Q: What is the starting design, and how does it sit on its target?

A: It is an antibody Fv against the RRM domain of human histone-lysine N-methyltransferase SETD1B. All structures and binding outcomes here come from computation, not measurement.

Target: DEFYVGPVPPKQVTFAKLNDNIRENFLRDMCKKYGEVEEVEILYNPKTKKHLGIAKVVFATVRGAKDAVQHLHSTSVMGNIIHVELDTK

Starting design: VH: EVKLEESGGGLVQAGGSMKLSCVASGFTFSDYTMNWVRQSPEKGLEWVAEIHSEEFDYATHYAESVKGRFSISRDDSRSTVYLQMNNLRAEDTGIYYCTRFEPRRLSGMDYWGQGTSVTVSS VL: DIVLTQSPASLAVSPGQRATISCRPSESDSSSIYGLLNWFQQKPGQPPKLLIYAASNLQSGVPARFTGSGSGTDFSLNIHPMEEDDIAMYFCQQAAFVPYTFGGGTKLEIK

In silico complex, binder last:
Amino acid sequence: DEFYVGPVPPKQVTFAKLNDNIRENFLRDMCKKYGEVEEVEILYNPKTKKHLGIAKVVFATVRGAKDAVQHLHSTSVMGNIIHVELDTK
Amino acid sequence: EVKLEESGGGLVQAGGSMKLSCVASGFTFSDYTMNWVRQSPEKGLEWVAEIHSEEFDYATHYAESVKGRFSISRDDSRSTVYLQMNNLRAEDTGIYYCTRFEPRRLSGMDYWGQGTSVTVSS
Amino acid sequence: DIVLTQSPASLAVSPGQRATISCRPSESDSSSIYGLLNWFQQKPGQPPKLLIYAASNLQSGVPARFTGSGSGTDFSLNIHPMEEDDIAMYFCQQAAFVPYTFGGGTKLEIK
């Protein structure tokens, strides 16, 4: 997989089942171990403003995104077992 | 009133096995992640294991020092968490505390039991 | 693993004065444990008791003379005014990432 040749692979990962006290700076700091982070977006219910436990993180590199998924998926963070996967787009 | 009561400790020879229990009351046990934490003079407070609620499929995690030797389990109908300890070593000696994990307020390990003493002799 | 370094290891404080205990996480130049640094009090023969959670929030039933502060690189527990009942061991803990880790403790005594 290190030698992927083809369309640019996704550099965005989706987090789910996050503790709803997790904010953008926590995600950025957690993810920066795996590569430079370009964007962090936490999804909130637009009506109630509640944290949905879902976030998107864009890495500068495909390797950073893949490393984040490999190391963080199914780990215990702030009391939750989080889900982390590469976005297809 | 939240209460946690550990039992099952005692003296055991190295290489032996022991099972600890912790009975909980005063809260909805099945909603909480449960933990074991041990304390010794040499290593201070040391997290041992966690077991998550049904929401997270009862997922478990272990400190590296006990992985493969200890097994955490729970019985929600009895509001009880267990720690099965196998192939015990002298460094496993300590007081073992049961504690719940409260993630919603970020308070973490907000209530602890009184502890049960485990002594592993060579 | 996040290592928490507490200082001092031992501290004697006169009644009515201020006690300050420090906790420095090994990965503190990031805020990865931001908001999940907790403080515990432990008296002889008793389990740890939560005092402060998420760096600065007072646990229910804990006297207001306990305050927590800090972020990232340095966290502190402040006790003012010091009372005889406060003689105990104090531990910090990070609760953000498994494995959860504790500081080595600070013994607080009356001078």
């Amino acid at each position: 997989d290190e030698f992927y040749v083809g369309p640019v692979p996704p550099k965005q990962v989706t987090f789910a089942k996050l503790n709803d006290n997790i904010r953008e700076n926590f995600l950025r700091d957690m993810c920066k171990k795996y590569g430079e982070v370009e964007e962090v977006e936490i999804l909130y219910n637009p009506k109630t403003k509640k944290h949905l436990g879902i976030a998107k993180v864009v890495f500068a590199t495909v390797r950073g995104a893949k490393d984040a998924v490999q190391h963080l998926h199914s780990t215990s963070v702030m009391g939750n077992i989080i889900h982390v996967e590469l976005d297809t787009k | 009133e939240v209460k946690l009561e550990e039992s099952g400790g005692g003296l055991v020879q190295a290489g032996g096995s022991m099972k600890l229990s912790c009975v909980a009351s005063g809260f909805t046990f099945s909603d909480y992640t449960m933990n074991w934490v041990r304390q010794s003079p040499e290593k201070g407070l040391e997290w041992v294991a966690e077991i998550h609620s049904e929401e997270f499929d009862y997922a478990t995690h272990y400190a590296e020092s006990v992985k493969g030797r200890f097994s955490i389990s729970r019985d929600d109908s009895r509001s009880t968490v267990y720690l099965q300890m196998n192939n015990l070593r002298a460094e496993d000696t300590g007081i073992y505390y049961c504690t719940r994990f409260e993630p919603r307020r970020l308070s973490g390990m907000d209530y602890w039991g009184q502890g049960t003493s485990v002594t592993v002799s060579s | 693993d996040i290592v928490l370094t507490q200082s001092p290891a031992s501290l004697a404080v006169s009644p009515g004065q201020r006690a300050t205990i420090s906790c420095r996480p090994s990965e503190s130049d990031s805020s990865s444990i931001y908001g999940l640094l907790n403080w515990f009090q432990q008296k002889p023969g008793q389990p740890p008791k939560l005092l402060i959670y998420a760096a600065s929030n007072l646990q229910s039933g804990v006297p207001a003379r306990f305050t927590g502060s800090g972020s990232g690189t340095d966290f502190s527990l402040n006790i003012h005014p010091m009372e005889e009942d406060d003689i105990a061991m104090y531990f910090c803990q990070q609760a953000a990432f498994v494995p959860y880790t504790f500081g080595g403790g600070t013994k607080l005594e009356i001078k």

Numbering runs sequentially along each chain. The Fv gathers around the target's Ser76 to Ile81 stretch. Heavy-chain Glu50 and His52 hydrogen-bond to target Ser76, and heavy-chain CDR-H3 reaches target Asn19 and Asn21. Light-chain Ala96 makes a backbone-to-backbone hydrogen bond with target Met78, while light-chain Phe97 rests against a target helix.

Q: What happens in the first round, with heavy-chain p.Leu106Phe + light-chain p.Ser30Gly?

A: Predicted binding is much weaker. In the baseline, the best design so far, Leu106 in CDR-H3 lies against target Asn21 and Met78, and Ser30 in CDR-L1 against target Asp29. The variant has no reliable pose. The ring may crowd its site or glycine may loosen the loop, but the effects cannot be separated.

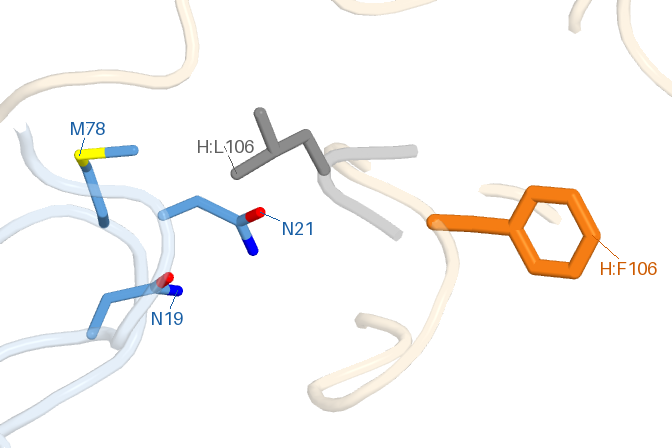
Heavy-chain p.Leu106Phe overlaid on the baseline pose near target Asn19, Asn21 and Met78, with the old side chain gray, the new orange and target residues blue. The close-ups each come from a single predicted structure, whose polar contacts are dashed; the discussion ignores those that don't recur across predictions.

Q: And heavy-chain p.Leu106Gln + light-chain p.Val98Asn?

A: The pair is computed to be unfavorable. Gln106 keeps leucine's contacts, and Asn98 in CDR-L3 hydrogen-bonds to target Ser76, which valine simply leans on. However, heavy-chain Glu50 and His52 lose their bonds to that serine, so the new polar partner may disrupt a better arrangement.

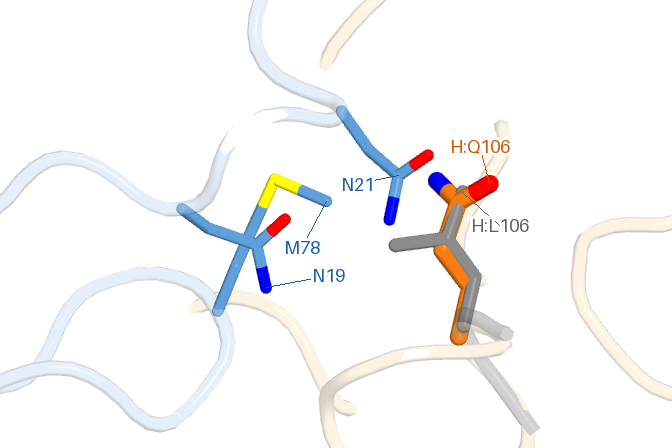
Heavy-chain p.Leu106Gln beside target Asn19, Asn21 and Met78.

Q: What about heavy-chain p.Pro103Gly?

A: Predicted binding is stronger, and this becomes the baseline. Both residues hydrogen-bond to target Asn19 through their backbone, so the contacts do not explain the gain. Removing proline's ring may let CDR-H3 settle more comfortably.

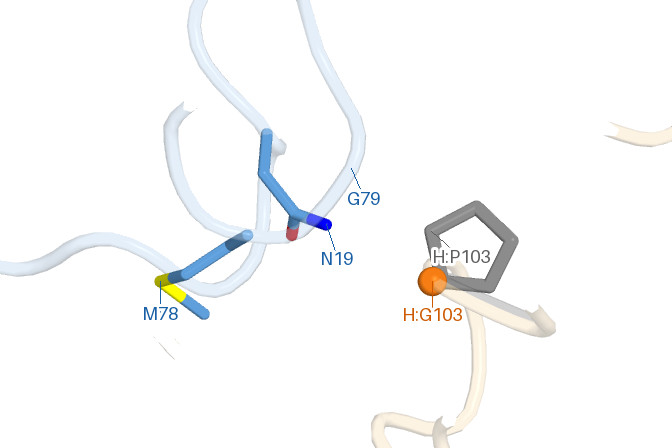
Heavy-chain p.Pro103Gly with target Asn19, Met78 and Gly79.

Q: How does heavy-chain p.Phe101Tyr + light-chain p.Tyr100Asn fare?

A: It is computed to be favorable, and both replacements carry forward. Phe101 in CDR-H3 covers target Gly79, and tyrosine extends that contact to Met78. In CDR-L3, Tyr100 only grazes target Ser76 and Gly79, and asparagine has no lasting contact. Broader aromatic packing may help, though neither replacement is tested alone.

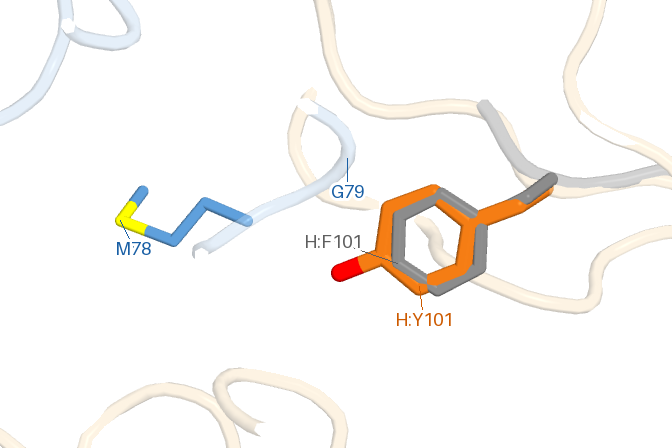
Heavy-chain p.Phe101Tyr next to target Met78 and Gly79.

Q: What follows from heavy-chain p.Glu55Ala + p.Tyr101Asn?

A: Predicted binding becomes far weaker. No dependable pose emerges. Glu55 in CDR-H2 only brushes target Lys17, whereas Tyr101 covers target Met78 and Gly79, making the lost ring the likelier, though unproven, cause.

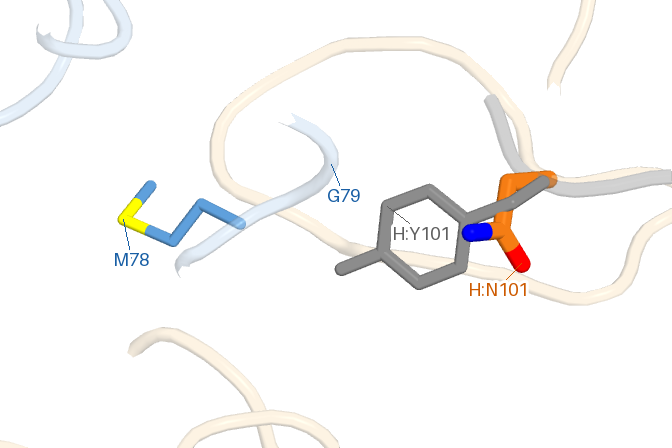
Heavy-chain p.Tyr101Asn superimposed on the baseline pose, with target Met78 and Gly79.

Q: And heavy-chain p.Tyr101Arg + p.Gly103Glu?

A: These are computed to be highly unfavorable. The model cannot place the variant with confidence. Charged side chains replace both the ring on target Met78 and Gly79 and the glycine bonded to target Asn19, and either may suit this uncharged patch poorly.

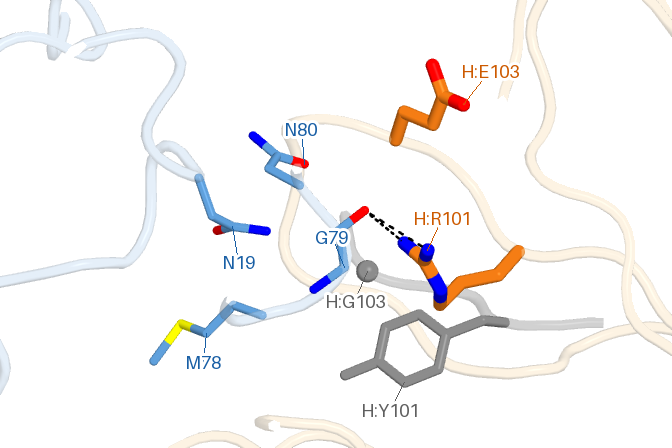
Heavy-chain p.Tyr101Arg + p.Gly103Glu near target Asn19, Met78, Gly79 and Asn80.

Q: What does heavy-chain p.Phe56Ile + light-chain p.Leu36Tyr do?

A: It makes predicted binding weaker. Phe56 in CDR-H2 spans target Lys17, Asn80 and Ile81, but isoleucine reaches only Ile81. Tyr36 in CDR-L1 keeps leucine's contact with target Met78, adding Phe26 and a hydrogen bond to the Asn21 backbone. Meanwhile, heavy-chain His52 loses its hold on target Ser76 and Gly79. The CDR-H2 losses appear to outweigh the light-chain gains.

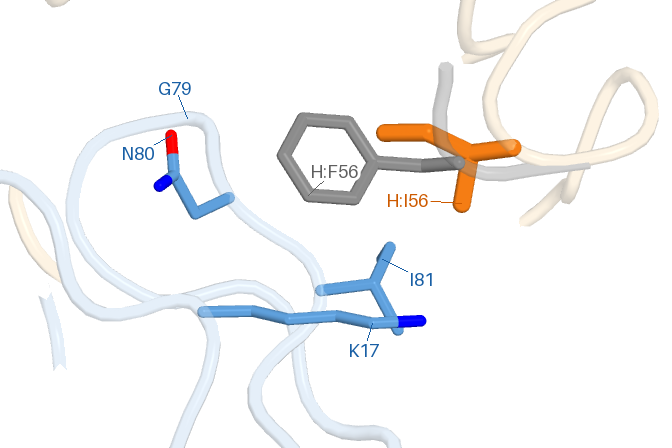
Heavy-chain p.Phe56Ile with target Lys17, Gly79, Asn80 and Ile81.

Q: How about heavy-chain p.His52Trp + p.Glu55Trp?

A: Predicted binding is much weaker. Baseline His52 hydrogen-bonds to target Ser76 and the Gly79 backbone while nestling against Gly79 and Ile81, whereas Glu55 hardly meets target Lys17. The variant's placement is uncertain, perhaps because tryptophan cannot reproduce histidine's compact polar fit.

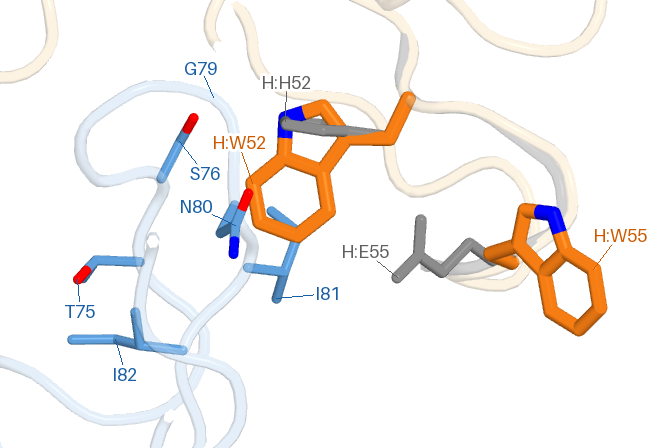
Heavy-chain p.His52Trp + p.Glu55Trp overlaid on the baseline pose near target Ser76, Gly79, Asn80 and Ile81.

Q: And heavy-chain p.His52Glu + light-chain p.Val98Tyr?

A: This round is computed to be very unfavorable. It yields no trustworthy pose. Both original residues meet target Ser76, where glutamate would put another negative charge near heavy-chain Glu50 and tyrosine would add bulk. Either could be responsible.

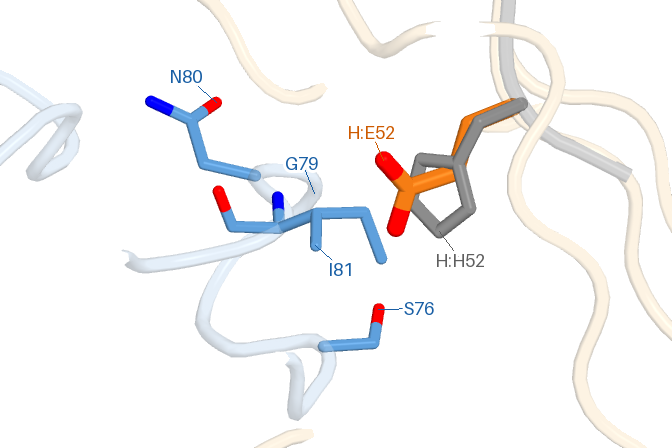
Heavy-chain p.His52Glu set on the baseline pose, with target Ser76, Gly79, Asn80 and Ile81.

Q: What comes of light-chain p.Ser28Gly?

A: Predicted binding is essentially unchanged, so the baseline stays. Neither residue at this CDR-L1 position holds a steady contact. Neighboring light-chain Asp29 loses its backbone hydrogen bond to target Lys32, apparently at little cost.

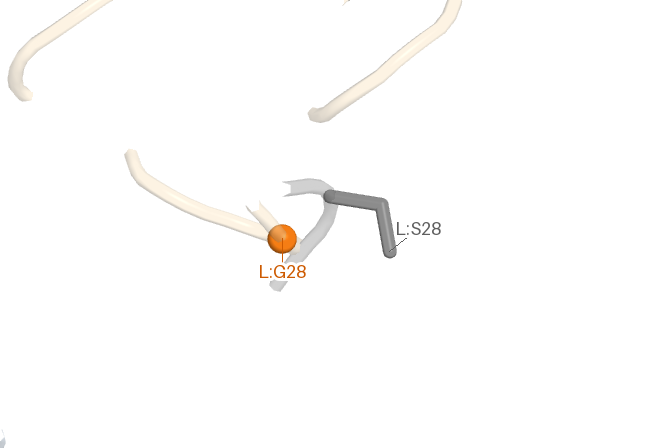
Light-chain p.Ser28Gly, with no target residue near enough to draw.

Q: And heavy-chain p.Gly103Arg?

A: It is computed to be about neutral and is not kept. Arginine preserves the backbone bond to target Asn19, lies against Gly79 and hydrogen-bonds to Asn80. Light-chain Tyr34 also gains contact with target Asp29, but heavy-chain His52 loses its bond to the target's Gly79 backbone. Gains and losses may cancel, and a long side chain evidently can fit here.

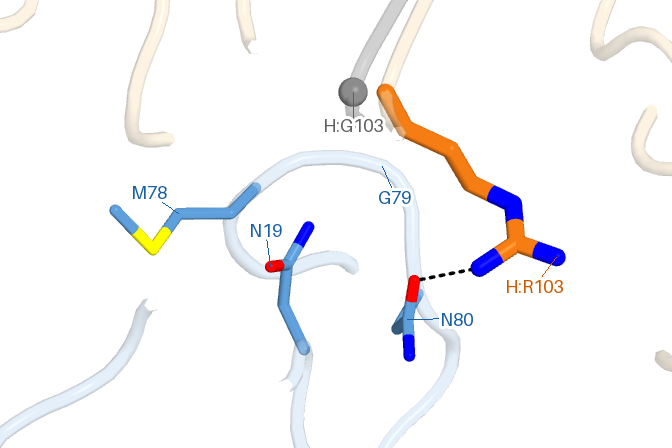
Heavy-chain p.Gly103Arg among target Asn19, Met78, Gly79 and Asn80.

Q: What about heavy-chain p.His52Tyr + p.Gly103Glu?

A: Far weaker binding is predicted. The pose is unresolved, leaving histidine's bonds to target Ser76 and Gly79 and glycine's bond to Asn19 in doubt. Since arginine is tolerated at 103, size alone there is an unlikely explanation. Glutamate's negative charge or the larger ring at 52 is more plausible.

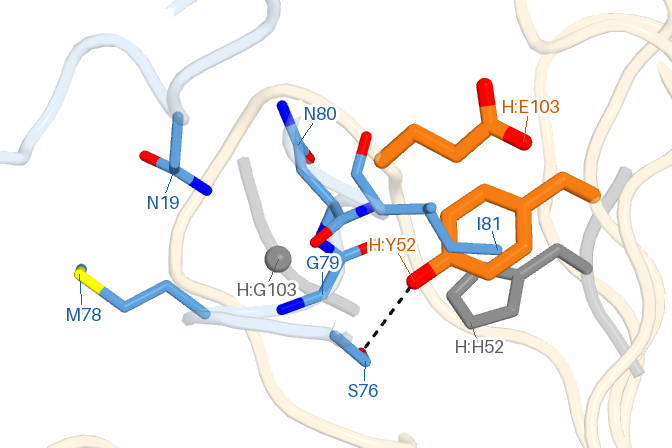
Heavy-chain p.His52Tyr + p.Gly103Glu near target Asn19, Ser76, Gly79 and Ile81.

Q: How does light-chain p.Ser31Trp + p.Phe97Leu turn out?

A: The combination is computed to be unfavorable. Trp31 in CDR-L1 only skims target Asp29, as serine does. Phe97 in CDR-L3 fills a hydrophobic patch of target Phe26, Met30 and Val77, of which leucine reaches only Val77. That lost packing probably matters more than light-chain Asp29's bond to target Lys32, which also disappears.

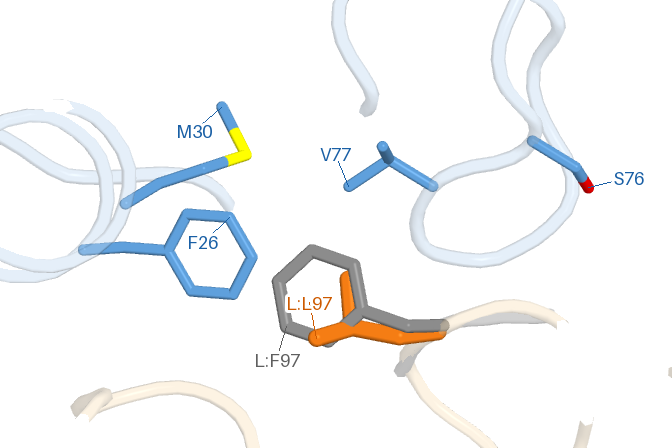
Light-chain p.Phe97Leu with target Phe26, Met30, Ser76 and Val77.

Q: And light-chain p.Ser31Thr?

A: Predicted binding holds about level, and the baseline stands. Threonine, like serine, makes only glancing contact with target Asp29, so its extra methyl seems to add little. The bond from light-chain Asp29 to target Lys32 again goes without evident penalty.

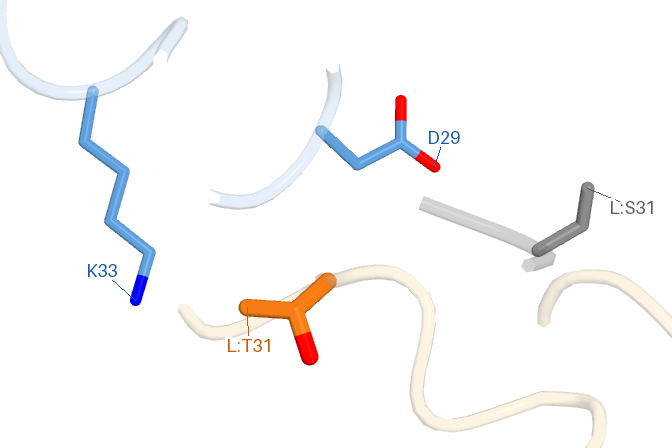
Light-chain p.Ser31Thr near target Asp29 and Lys33, with the baseline overlaid on the variant's pose.

Q: What happens with heavy-chain p.Leu106His + light-chain p.Val98Ile?

A: Predicted binding is much weaker. Leu106, which in this baseline rests on target Asn21, gives way to a histidine with no stable contact, while Ile98 touches target Ser76 as valine does. Heavy-chain Arg104 gains a salt bridge to target Asp20, and light-chain Asp29 loses its bond to target Lys32. Losing leucine may contribute, but these shifts do not fully explain so large a drop.

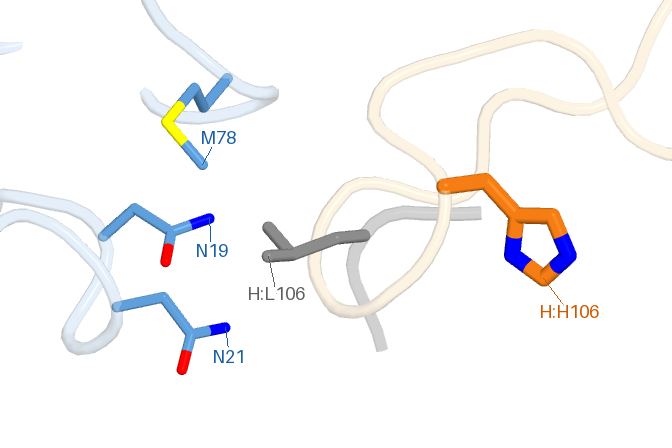
Heavy-chain p.Leu106His beside target Asn19, Asn21 and Met78.

Q: And heavy-chain p.His52Tyr + light-chain p.Gly35Asn?

A: They are computed to be strongly unfavorable. No convincing pose forms. Gly35 in CDR-L1 has no regular target contact to lose, so suspicion falls on removing His52 from target Ser76, Gly79 and Ile81. Every variant lacking that histidine fares similarly, although each carries a second replacement.

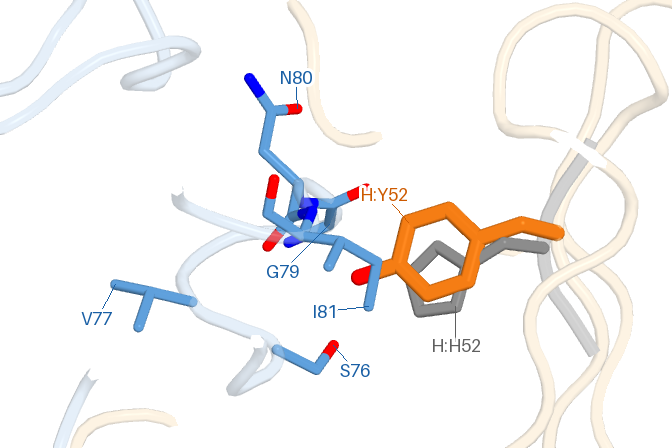
Heavy-chain p.His52Tyr superimposed on the baseline pose, with target Ser76, Val77, Gly79, Asn80 and Ile81.

Q: What does light-chain p.Glu27Gln do?

A: Predicted binding scarcely moves, and the replacement is not adopted. Glu27 in CDR-L1 forms a salt bridge with target Lys33, whereas neutral glutamine makes no persistent contact. Charge pairs at an interface's edge often contribute little because water competes for them, which may apply here.

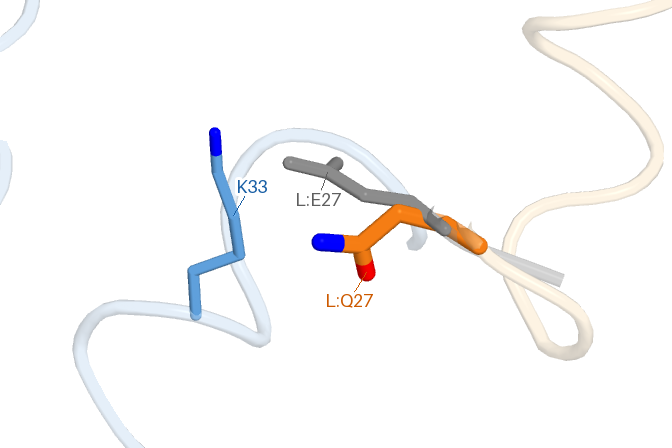
Light-chain p.Glu27Gln with target Lys33.

Q: And light-chain p.Ser28Gly + p.Gly35Tyr?

A: Predicted binding is stronger, and the pair enters the baseline. Position 28 stays clear of the target. Where Gly35 makes no steady contact, tyrosine settles against target Asn21, Phe26 and Met78 and hydrogen-bonds to Asn25 and the Arg23 backbone. Its ring and hydroxyl suit this partly hydrophobic, partly polar site. Because p.Ser28Gly alone is about neutral, tyrosine probably supplies the gain.

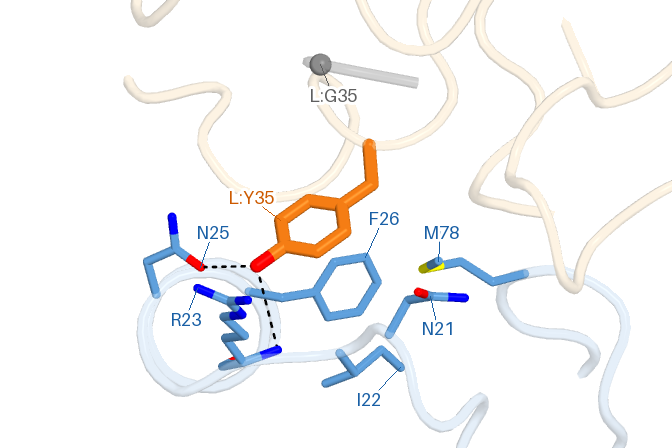
Light-chain p.Gly35Tyr among target Asn21, Ile22, Arg23, Asn25, Phe26 and Met78.

Q: Which design is best overall?

A: That latest baseline, with much stronger predicted binding than the start and a confidently modelled interface. It carries heavy-chain p.Phe101Tyr + p.Pro103Gly and light-chain p.Ser28Gly + p.Gly35Tyr + p.Tyr100Asn.

Final design: VH: EVKLEESGGGLVQAGGSMKLSCVASGFTFSDYTMNWVRQSPEKGLEWVAEIHSEEFDYATHYAESVKGRFSISRDDSRSTVYLQMNNLRAEDTGIYYCTRYEGRRLSGMDYWGQGTSVTVSS VL: DIVLTQSPASLAVSPGQRATISCRPSEGDSSSIYYLLNWFQQKPGQPPKLLIYAASNLQSGVPARFTGSGSGTDFSLNIHPMEEDDIAMYFCQQAAFVPNTFGGGTKLEIK

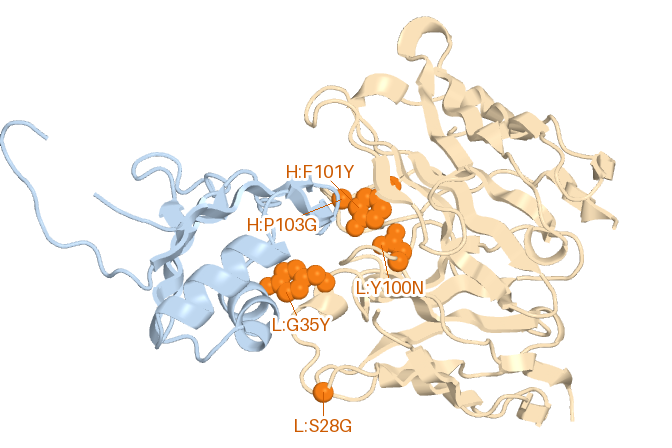
The whole final complex, with the target pale blue, the binder pale orange and side chains that differ from the start as orange spheres.

Q: What does this target want from a binder?

A: The predictions favor a close fit around target Ser76 to Ile81. On the heavy-chain side, that means Glu50 and His52 hydrogen-bonding to Ser76, and aromatic rings at 56 and 101 covering Ile81 and Met78 respectively. Leucine is preferred at 106, and glycine or arginine over proline at 103. On the light-chain side, they favor Phe97 on the target's Phe26, Met30 and Val77 patch, compact Val98 beside Ser76, and Tyr35 combining packing with hydrogen bonds.

They argue against replacing heavy-chain His52 or Leu106, giving up the interface rings, or putting glutamate at heavy-chain 103, though these lessons come from paired replacements. Modest changes at light-chain 27, 28 and 31 matter little, and a new hydrogen bond seems to offer no advantage when it displaces those at the center.